# Side-chain substitutions in a minibinder for ClpS

The target was the ATP-dependent Clp protease adaptor ClpS from a Saprospiraceae bacterium.

Target sequence: MSLEKTSTWESLESDVLIEENHGEVSEIIVYNDDVNTFDWVIECFMNVCNHSFEQAEQLSYLVHFKGRASVKVGVFSILRPMKDSLCEKGINAVIETVKA

Starting minibinder: DELLEELRRLIRKAAKFYVKIQKLIRLFKNGEMSSDEFSEEIDKAEEKYGLDYEWIQFSDNPEFKEDVEEEEEKEEEQ

Predicted complex (target, then binder):
Amino acid sequence: MSLEKTSTWESLESDVLIEENHGEVSEIIVYNDDVNTFDWVIECFMNVCNHSFEQAEQLSYLVHFKGRASVKVGVFSILRPMKDSLCEKGINAVIETVKA
Amino acid sequence: DELLEELRRLIRKAAKFYVKIQKLIRLFKNGEMSSDEFSEEIDKAEEKYGLDYEWIQFSDNPEFKEDVEEEEEKEEEQ
């Protein structure tokens, strides 16, 4: 098995365990608008949320055609600067608490 | 243990969704699929994999990607 595969899983497990001990898990929801181009939204997701081009493209299409999508899940303190950066770039982003 | 098993299950479903959506985007960009058809196929993929959008960012997990791509290739060959 590759180190990347194991590393990614351990990272996800760490985020969940931290939530149980230190706070709630949150997510950034992005809502569609008719102002931003696909290219701009993709670039924002790559630069702010650290997504690959393919994942950013997929998310941007989901936002457009479904009206909204969850683009990042994590601890609120980590998500807040990401959400603020998206908003500064003109993206309609909010943080919501993930319910169990 | 139950929480970890549930996360693994969700990530595997998200990986299947990711691969399917990638194929749909390719078809749409190539002009082989209309906007209405694209939206319908997205709805079908969501229903099939039982996944809310919240977990899609974990779908590019290399642990499951290889197995999912093999499963999708077999389905297309039928």
């Amino acid at each position: 098995m590759s180190l990347e595969k194991t590393s990614t899983w351990e990272s996800l497990e760490s985020d969940v365990l931290i939530e149980e001990n230190h706070g709630e898990v949150s997510e950034i929801i992005v809502y569609n608008d008719d102002v931003n181009t696909f290219d701009w939204v993709i670039e924002c997701f790559m630069n702010v949320c650290n997504h690959s081009f393919e994942q950013a493209e997929q998310l941007s299409y989901l936002v457009h055609f479904k009206g909204r999508a969850s683009v990042k899940v994590g601890v609120f303190s980590i998500l807040r600067p990401m959400k603020d950066s998206l908003c500064e770039k003109g993206i309609n982003a909010v943080i919501e608490t993930v319910k169990a | 243990d139950e929480l970890l098993e549930e996360l693994r299950r969700l990530i595997r479903k998200a990986a299947k969704f990711y691969v399917k959506i990638q194929k749909l985007i390719r078809l749409f960009k190539n002009g082989e699929m209309s906007s209405d058809e694209f939206s319908e196929e997205i709805d079908k993929a969501e229903e099939k994999y039982g996944l809310d959008y919240e977990w899609i960012q974990f779908s590019d997990n290399p642990e499951f990607k290889e197995d999912v791509e093999e499963e999708e290739e077999k389905e297309e060959e039928q």

All structures and effects on binding described here were predicted by computer, not measured.

## L3→I + I42→V + Q57→G

The variant L3→I + I42→V + Q57→G was predicted to bind worse than the starting design. In the original binder, L3 of helix 1 lay against target V16, and I42 of helix 2 against target L62 and K66. Loop residue Q57 made a backbone hydrogen bond to target Q55 and rested on target K72 and V73. The variant could not be placed reliably. Lost packing and a more flexible loop were plausible causes, but could not be separated.

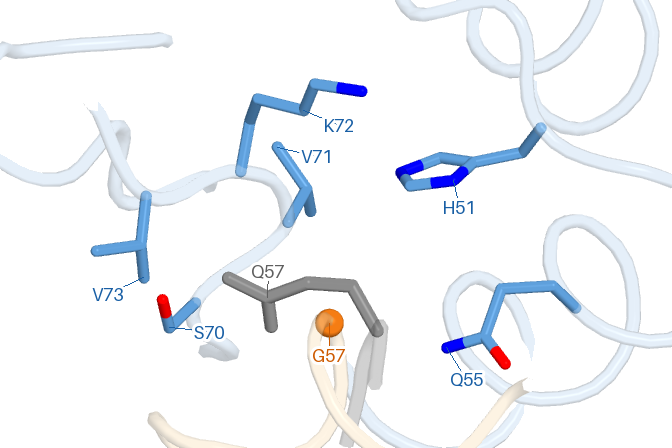
Q57→G near target Q55, K72 and V73, with the old side chain in gray, the new one in orange and target residues in blue. Each close-up shows one of several predicted models, with close polar atoms joined by dashes; only those that persist from model to model count as bonds in the text.

## I25→A + E54→Y

The calculation strongly disfavored I25→A + E54→Y. Binder I25, in helix 1, had fitted against E57, Q58 and Y61 of a target helix, while the binder's loop residue E54 sat near the like charge of target E27. No dependable binding mode emerged. Any relief of repulsion may have been outweighed by alanine's smaller packing surface or tyrosine's bulk.

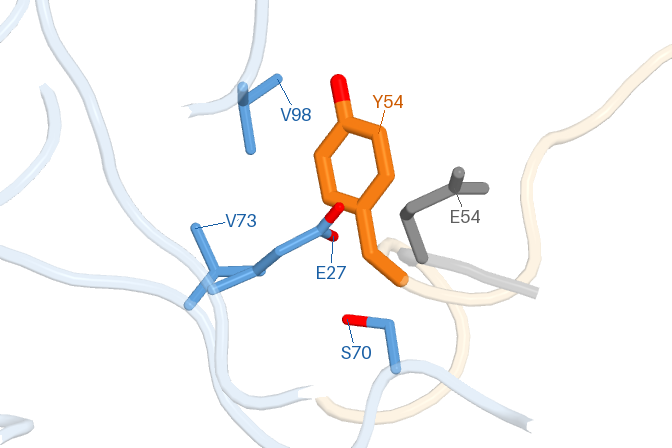
E54→Y with target E27, S70, V73 and V98.

## Q22→N

Q22→N left predicted binding about the same. In binder helix 1, Q22 had touched target E54 and hydrogen-bonded to its backbone, whereas the shorter asparagine bonded to target Q58. Binder Y53 gained contact with target S70, and binder Y18 lost contact with target Q55. These exchanges apparently balanced, and the starting design was retained.

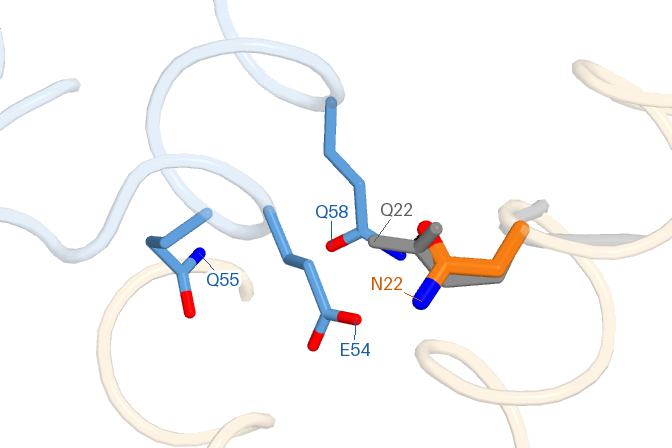
Q22→N with target E54, Q55 and Q58.

## I25→H

On its own, I25→H was predicted to diminish binding. The binder's isoleucine had covered target E57, Q58 and Y61, and with histidine the complex could not be modelled with confidence. A flat, polar ring was probably a poor replacement for a branched hydrocarbon against the tyrosine and the aliphatic portions of its neighbors.

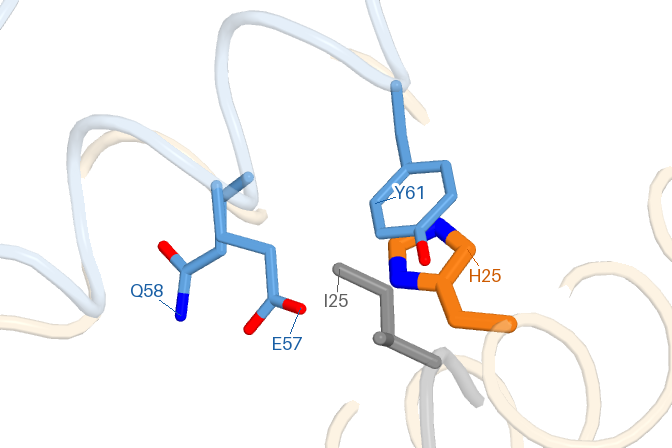
I25→H with target E57, Q58 and Y61.

## Y53→M + E54→A + S59→K

The loop substitutions Y53→M + E54→A + S59→K were predicted to boost binding greatly. Binder Y53 had only grazed target K66, R68 and S70, but the flexible, nonpolar methionine settled against target L59 and L62. Alanine made no lasting contact and removed the negative charge near target E27. Binder S59 had scarcely reached target Q55. The longer lysine lay along target H51 and Q55 and hydrogen-bonded to the backbone of target N50, despite the nearby positive charge of target K72.

The binder also repositioned. Its Q22 and W55 formed hydrogen bonds to target Q58, and W55 met target Q55. Binder L7 left target V16, and binder I11 left target W9 and L12. No single substitution could be credited, and all three were carried forward in what became the best design so far.

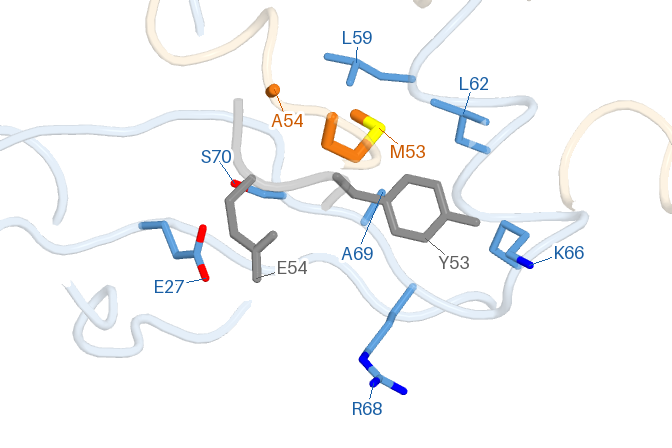
Y53→M + E54→A with target residues including E27, L59, L62 and S70.

## I21→V + F28→W + S35→V

Compared with that design, I21→V + F28→W + S35→V was predicted to bind much worse. In binder helix 1, I21 had rested on target Q58, and F28 on the rings of target Y61 and F65. Binder S35, in helix 2, had only brushed target F65. The variant's position was uncertain, so a gap left by V21 or crowding by W28 or V35 remained conjecture.

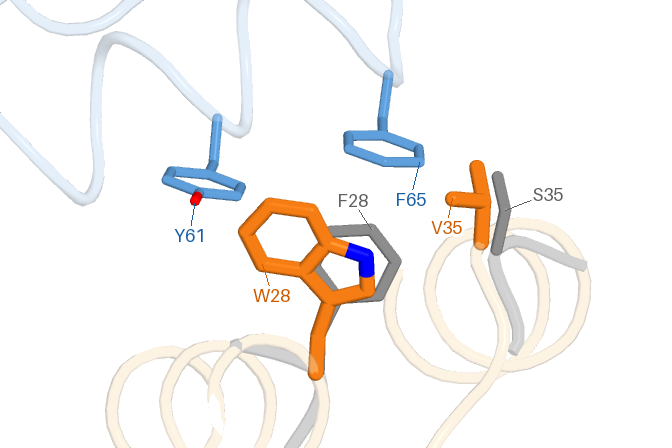
F28→W + S35→V, laid onto the earlier design's pose, with target Y61 and F65.

## I56→V

The calculation favored I56→V. This binder loop residue had contacted target L59 and the strand residues S70, V71 and K72. Valine, one carbon smaller, kept the contacts with V71 and K72, and neighboring binder Q57 gained contact with target V73. The smaller branched side chain may have let the loop sit more comfortably along the strand. This variant became the best design so far.

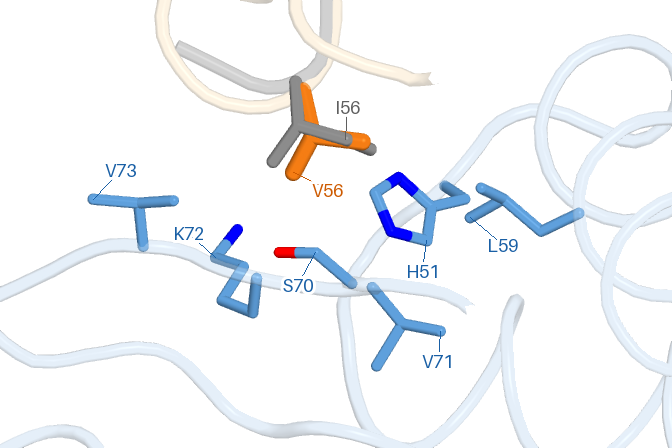
I56→V with target residues including L59, S70, V71, K72 and V73.

## Q22→F + F28→A + V56→S

Predicted binding was sharply diminished by Q22→F + F28→A + V56→S. Phenylalanine could not reproduce the hydrogen bond from binder Q22 to target Q58. Alanine removed the ring facing target Y61 and F65, and serine put a small polar group where valine had met target V71 and K72. Any of these could have mattered, and no reliable arrangement was found to distinguish them.

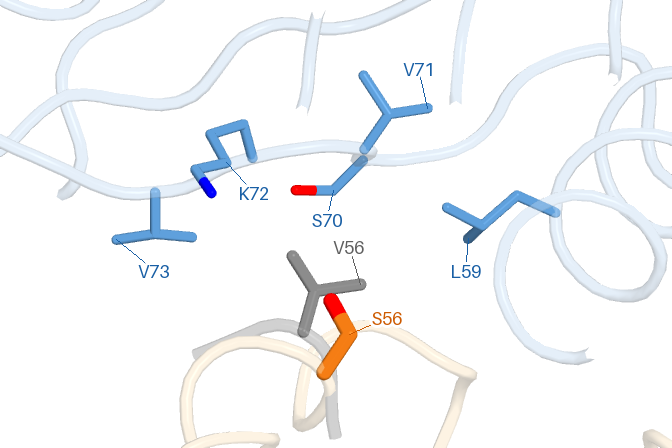
V56→S, laid onto the earlier design's pose, with target L59 and S70 through V73.

## E46→R + Q57→E + K59→N

The combination E46→R + Q57→E + K59→N was heavily disfavored by the calculation. In binder helix 2, E46 had formed a salt bridge with target K66, which the positively charged arginine hardly touched. Binder E57 stayed against target V73, as glutamine had. Binder K59 had hydrogen-bonded to target Q55 and the N50 backbone and leaned on target H51, but the shorter asparagine only skimmed Q55.

As the binder moved, its S39 gained a hydrogen bond to target K66, but its K29 lost target Y61 and its W55 lost target Q58. The charge reversal and the shortened reach were both likely contributors.

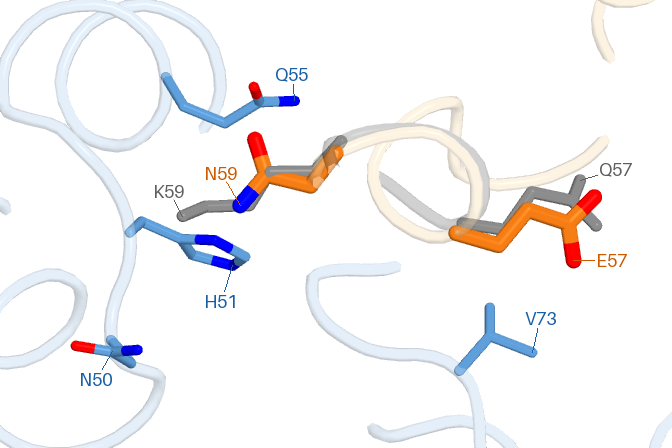
K59→N + Q57→E with target N50, H51, Q55 and V73, the old binder laid onto the new pose.

## F38→W

With F38→W, the design was predicted to bind worse. Both the old and new rings, projecting from binder helix 2, lay against target Y61 and F65. The contacts therefore did not explain the result, although the larger indole may have fitted less well.

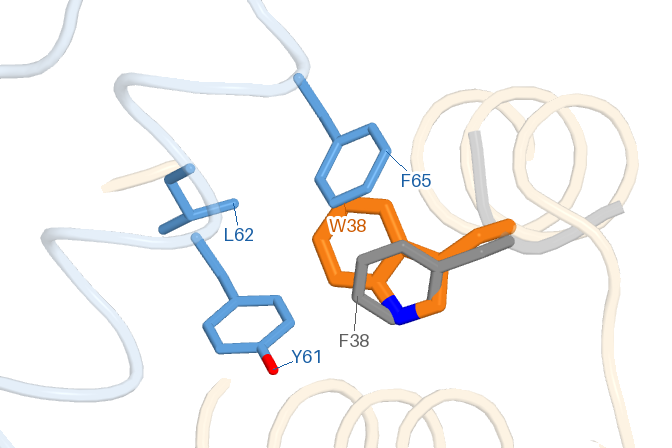
F38→W with target Y61, L62 and F65.

## Q22→R

Q22→R was disfavored by the calculation. Binder Q22 had hydrogen-bonded to target Q58, whereas arginine formed a salt bridge with target E54. Since asparagine had earlier bonded to Q58 at no evident cost, an amide directed at that residue seemed more useful here than the new charge pair.

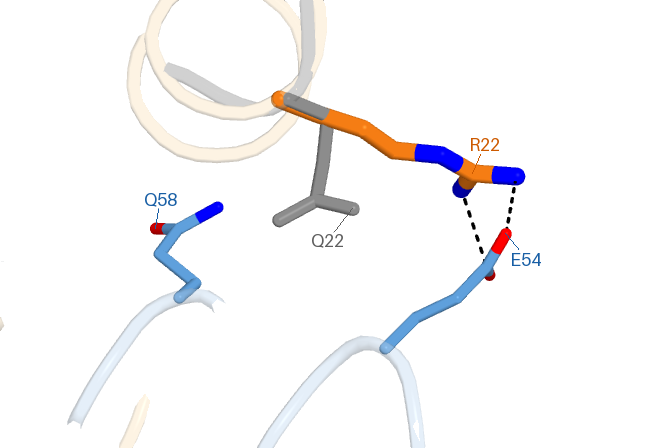
Q22→R with target E54 and Q58.

## I21→E + F38→K + V56→A

A large loss of binding was predicted for I21→E + F38→K + V56→A. Charged side chains replaced binder I21, which had lain against target Q58, and binder F38, which had faced target Y61 and F65. Alanine trimmed the loop's contact surface for target V71 and K72. The complex was not convincingly modelled, perhaps because so much nonpolar packing was removed at once.

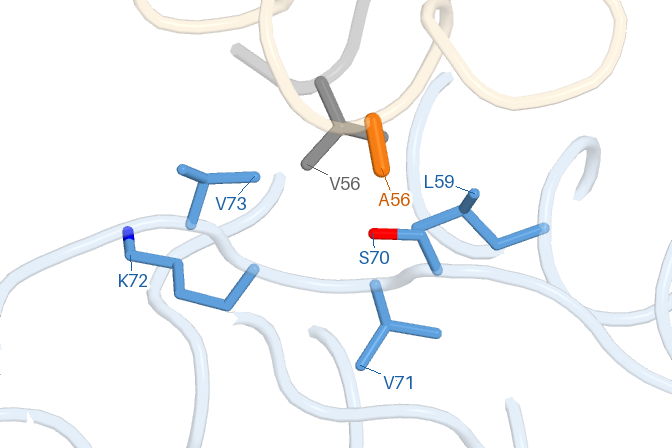
V56→A, laid onto the earlier design's pose, with target L59 and S70 through V73.

## L4→E + A54→N

The variant L4→E + A54→N was predicted to bind better. By this stage position 4 of binder helix 1 had no persistent target contact, as either leucine or glutamate. In the loop, asparagine added a hydrogen bond to the backbone of target S70 that alanine had not made, without restoring the original negative charge. This bond was the likelier explanation, though neither substitution was tested alone. Both were kept in the best design so far.

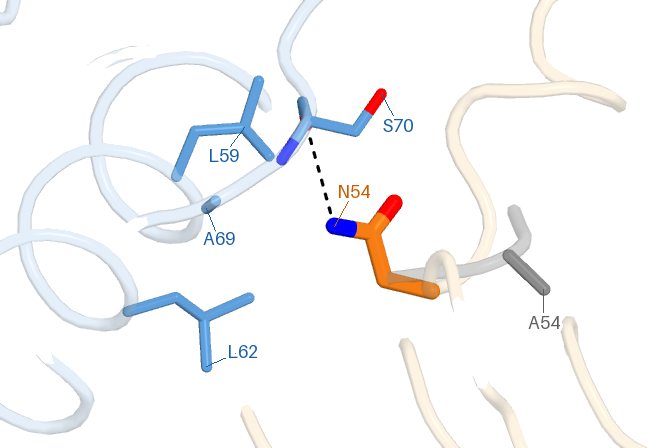
A54→N with target L59, L62, A69 and S70.

## F17→Y + N30→A + E76→A

The calculation was essentially indifferent to F17→Y + N30→A + E76→A. In binder helix 1, F17 had rested on target L62, while tyrosine only lightly touched target Q58 and L62. Binder positions 30 and 76, in helices 1 and 3, engaged the target neither before nor after. The looser ring contact seemed tolerable, but the variant was not adopted.

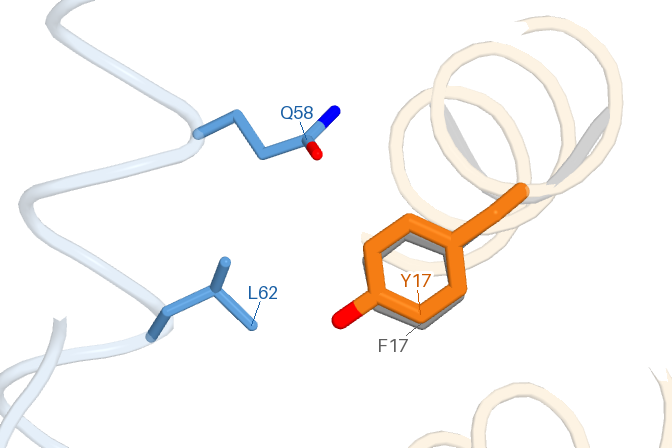
F17→Y with target Q58 and L62.

## S34→T + Y49→L

S34→T + Y49→L was predicted to bind about as well as the best design so far. Neither binder position, 34 in a loop or 49 in helix 2, held a stable target contact with either side chain, which probably explained the lack of effect. Neither substitution was kept.

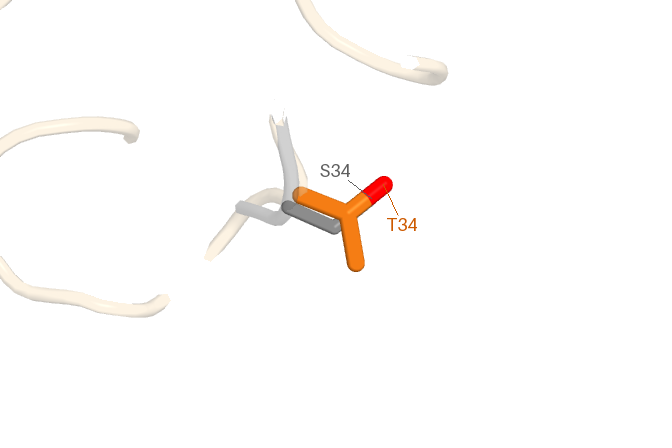
S34→T, with no target residue close enough to be drawn.

## S35→D

Predicted binding hardly changed with S35→D. Serine in binder helix 2 had just reached target F65, and aspartate made fuller contact. A carboxylate gains little from an aromatic face, which may be why the added contact brought no benefit. Serine was retained.

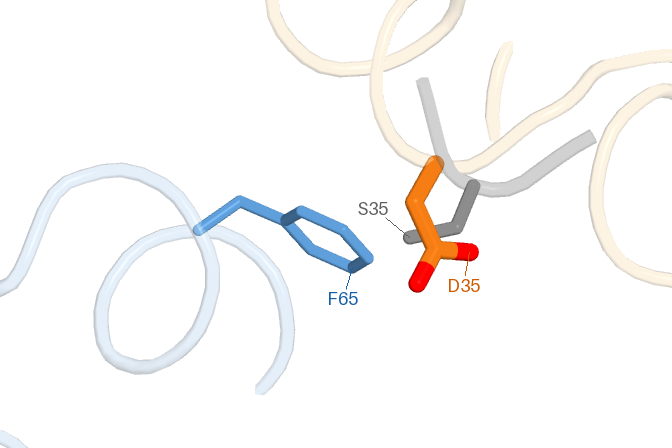
S35→D with target F65.

## F28→Y

F28→Y was neither favored nor disfavored by the calculation. Tyrosine in binder helix 1 met target Y61 and F65 just as phenylalanine had, suggesting that the ring mattered and the hydroxyl added little. Phenylalanine was retained.

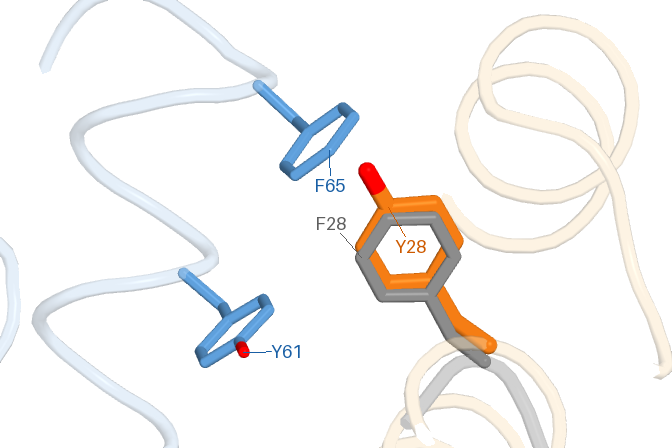
F28→Y with target Y61 and F65.

## The final design and what the target favored

The best design overall carried L4→E + Y53→M + E54→N + I56→V + S59→K. Its interface was modelled confidently, and it was predicted to bind far better than the starting design.

Final sequence: DELEEELRRLIRKAAKFYVKIQKLIRLFKNGEMSSDEFSEEIDKAEEKYGLDMNWVQFKDNPEFKEDVEEEEEKEEEQ

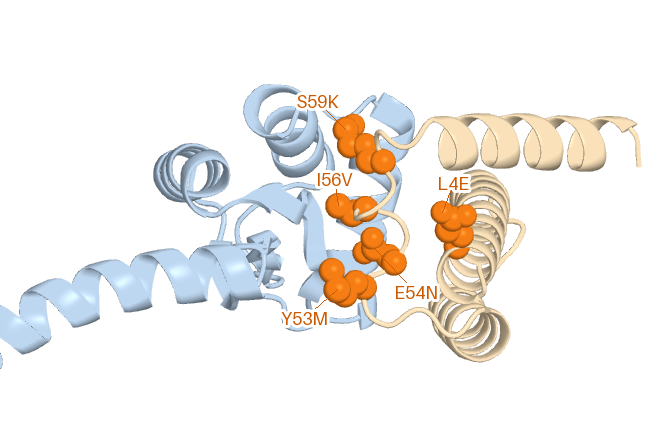
The whole final complex, with the target in pale blue, the binder in pale orange and side chains that differ from the start as orange spheres.

The predictions favored nonpolar cover for the target helix bearing Q58, Y61, L62 and F65, supplied by binder F17, Y18, I21, I25, F28 and I42 together with F38. Isoleucine was preferred to histidine at binder position 25, phenylalanine or tyrosine served at 28, and phenylalanine was preferred to tryptophan at 38. Polar partners surrounded this patch. An amide at binder position 22 and the tryptophan at 55 hydrogen-bonded to target Q58, binder K29 paired with target E57, and binder D43 and E46 paired with target K66.

All the retained substitutions near the interface lay in the binder's loop. There the calculation favored a compact branched residue at 56 against target V71 and K72. It also favored, always in combination with other substitutions, methionine at 53, a neutral amide at 54 for the backbone of target S70, and a long lysine at 59 reaching target N50, H51 and Q55.

The predictions argued against histidine at binder position 25, arginine at 22 and extra bulk at 38. With less certainty, because the substitutions came in groups, they also argued against stripping or charging the nonpolar contacts, shrinking position 56 below valine, shortening K59 or presenting a positive charge to target K66.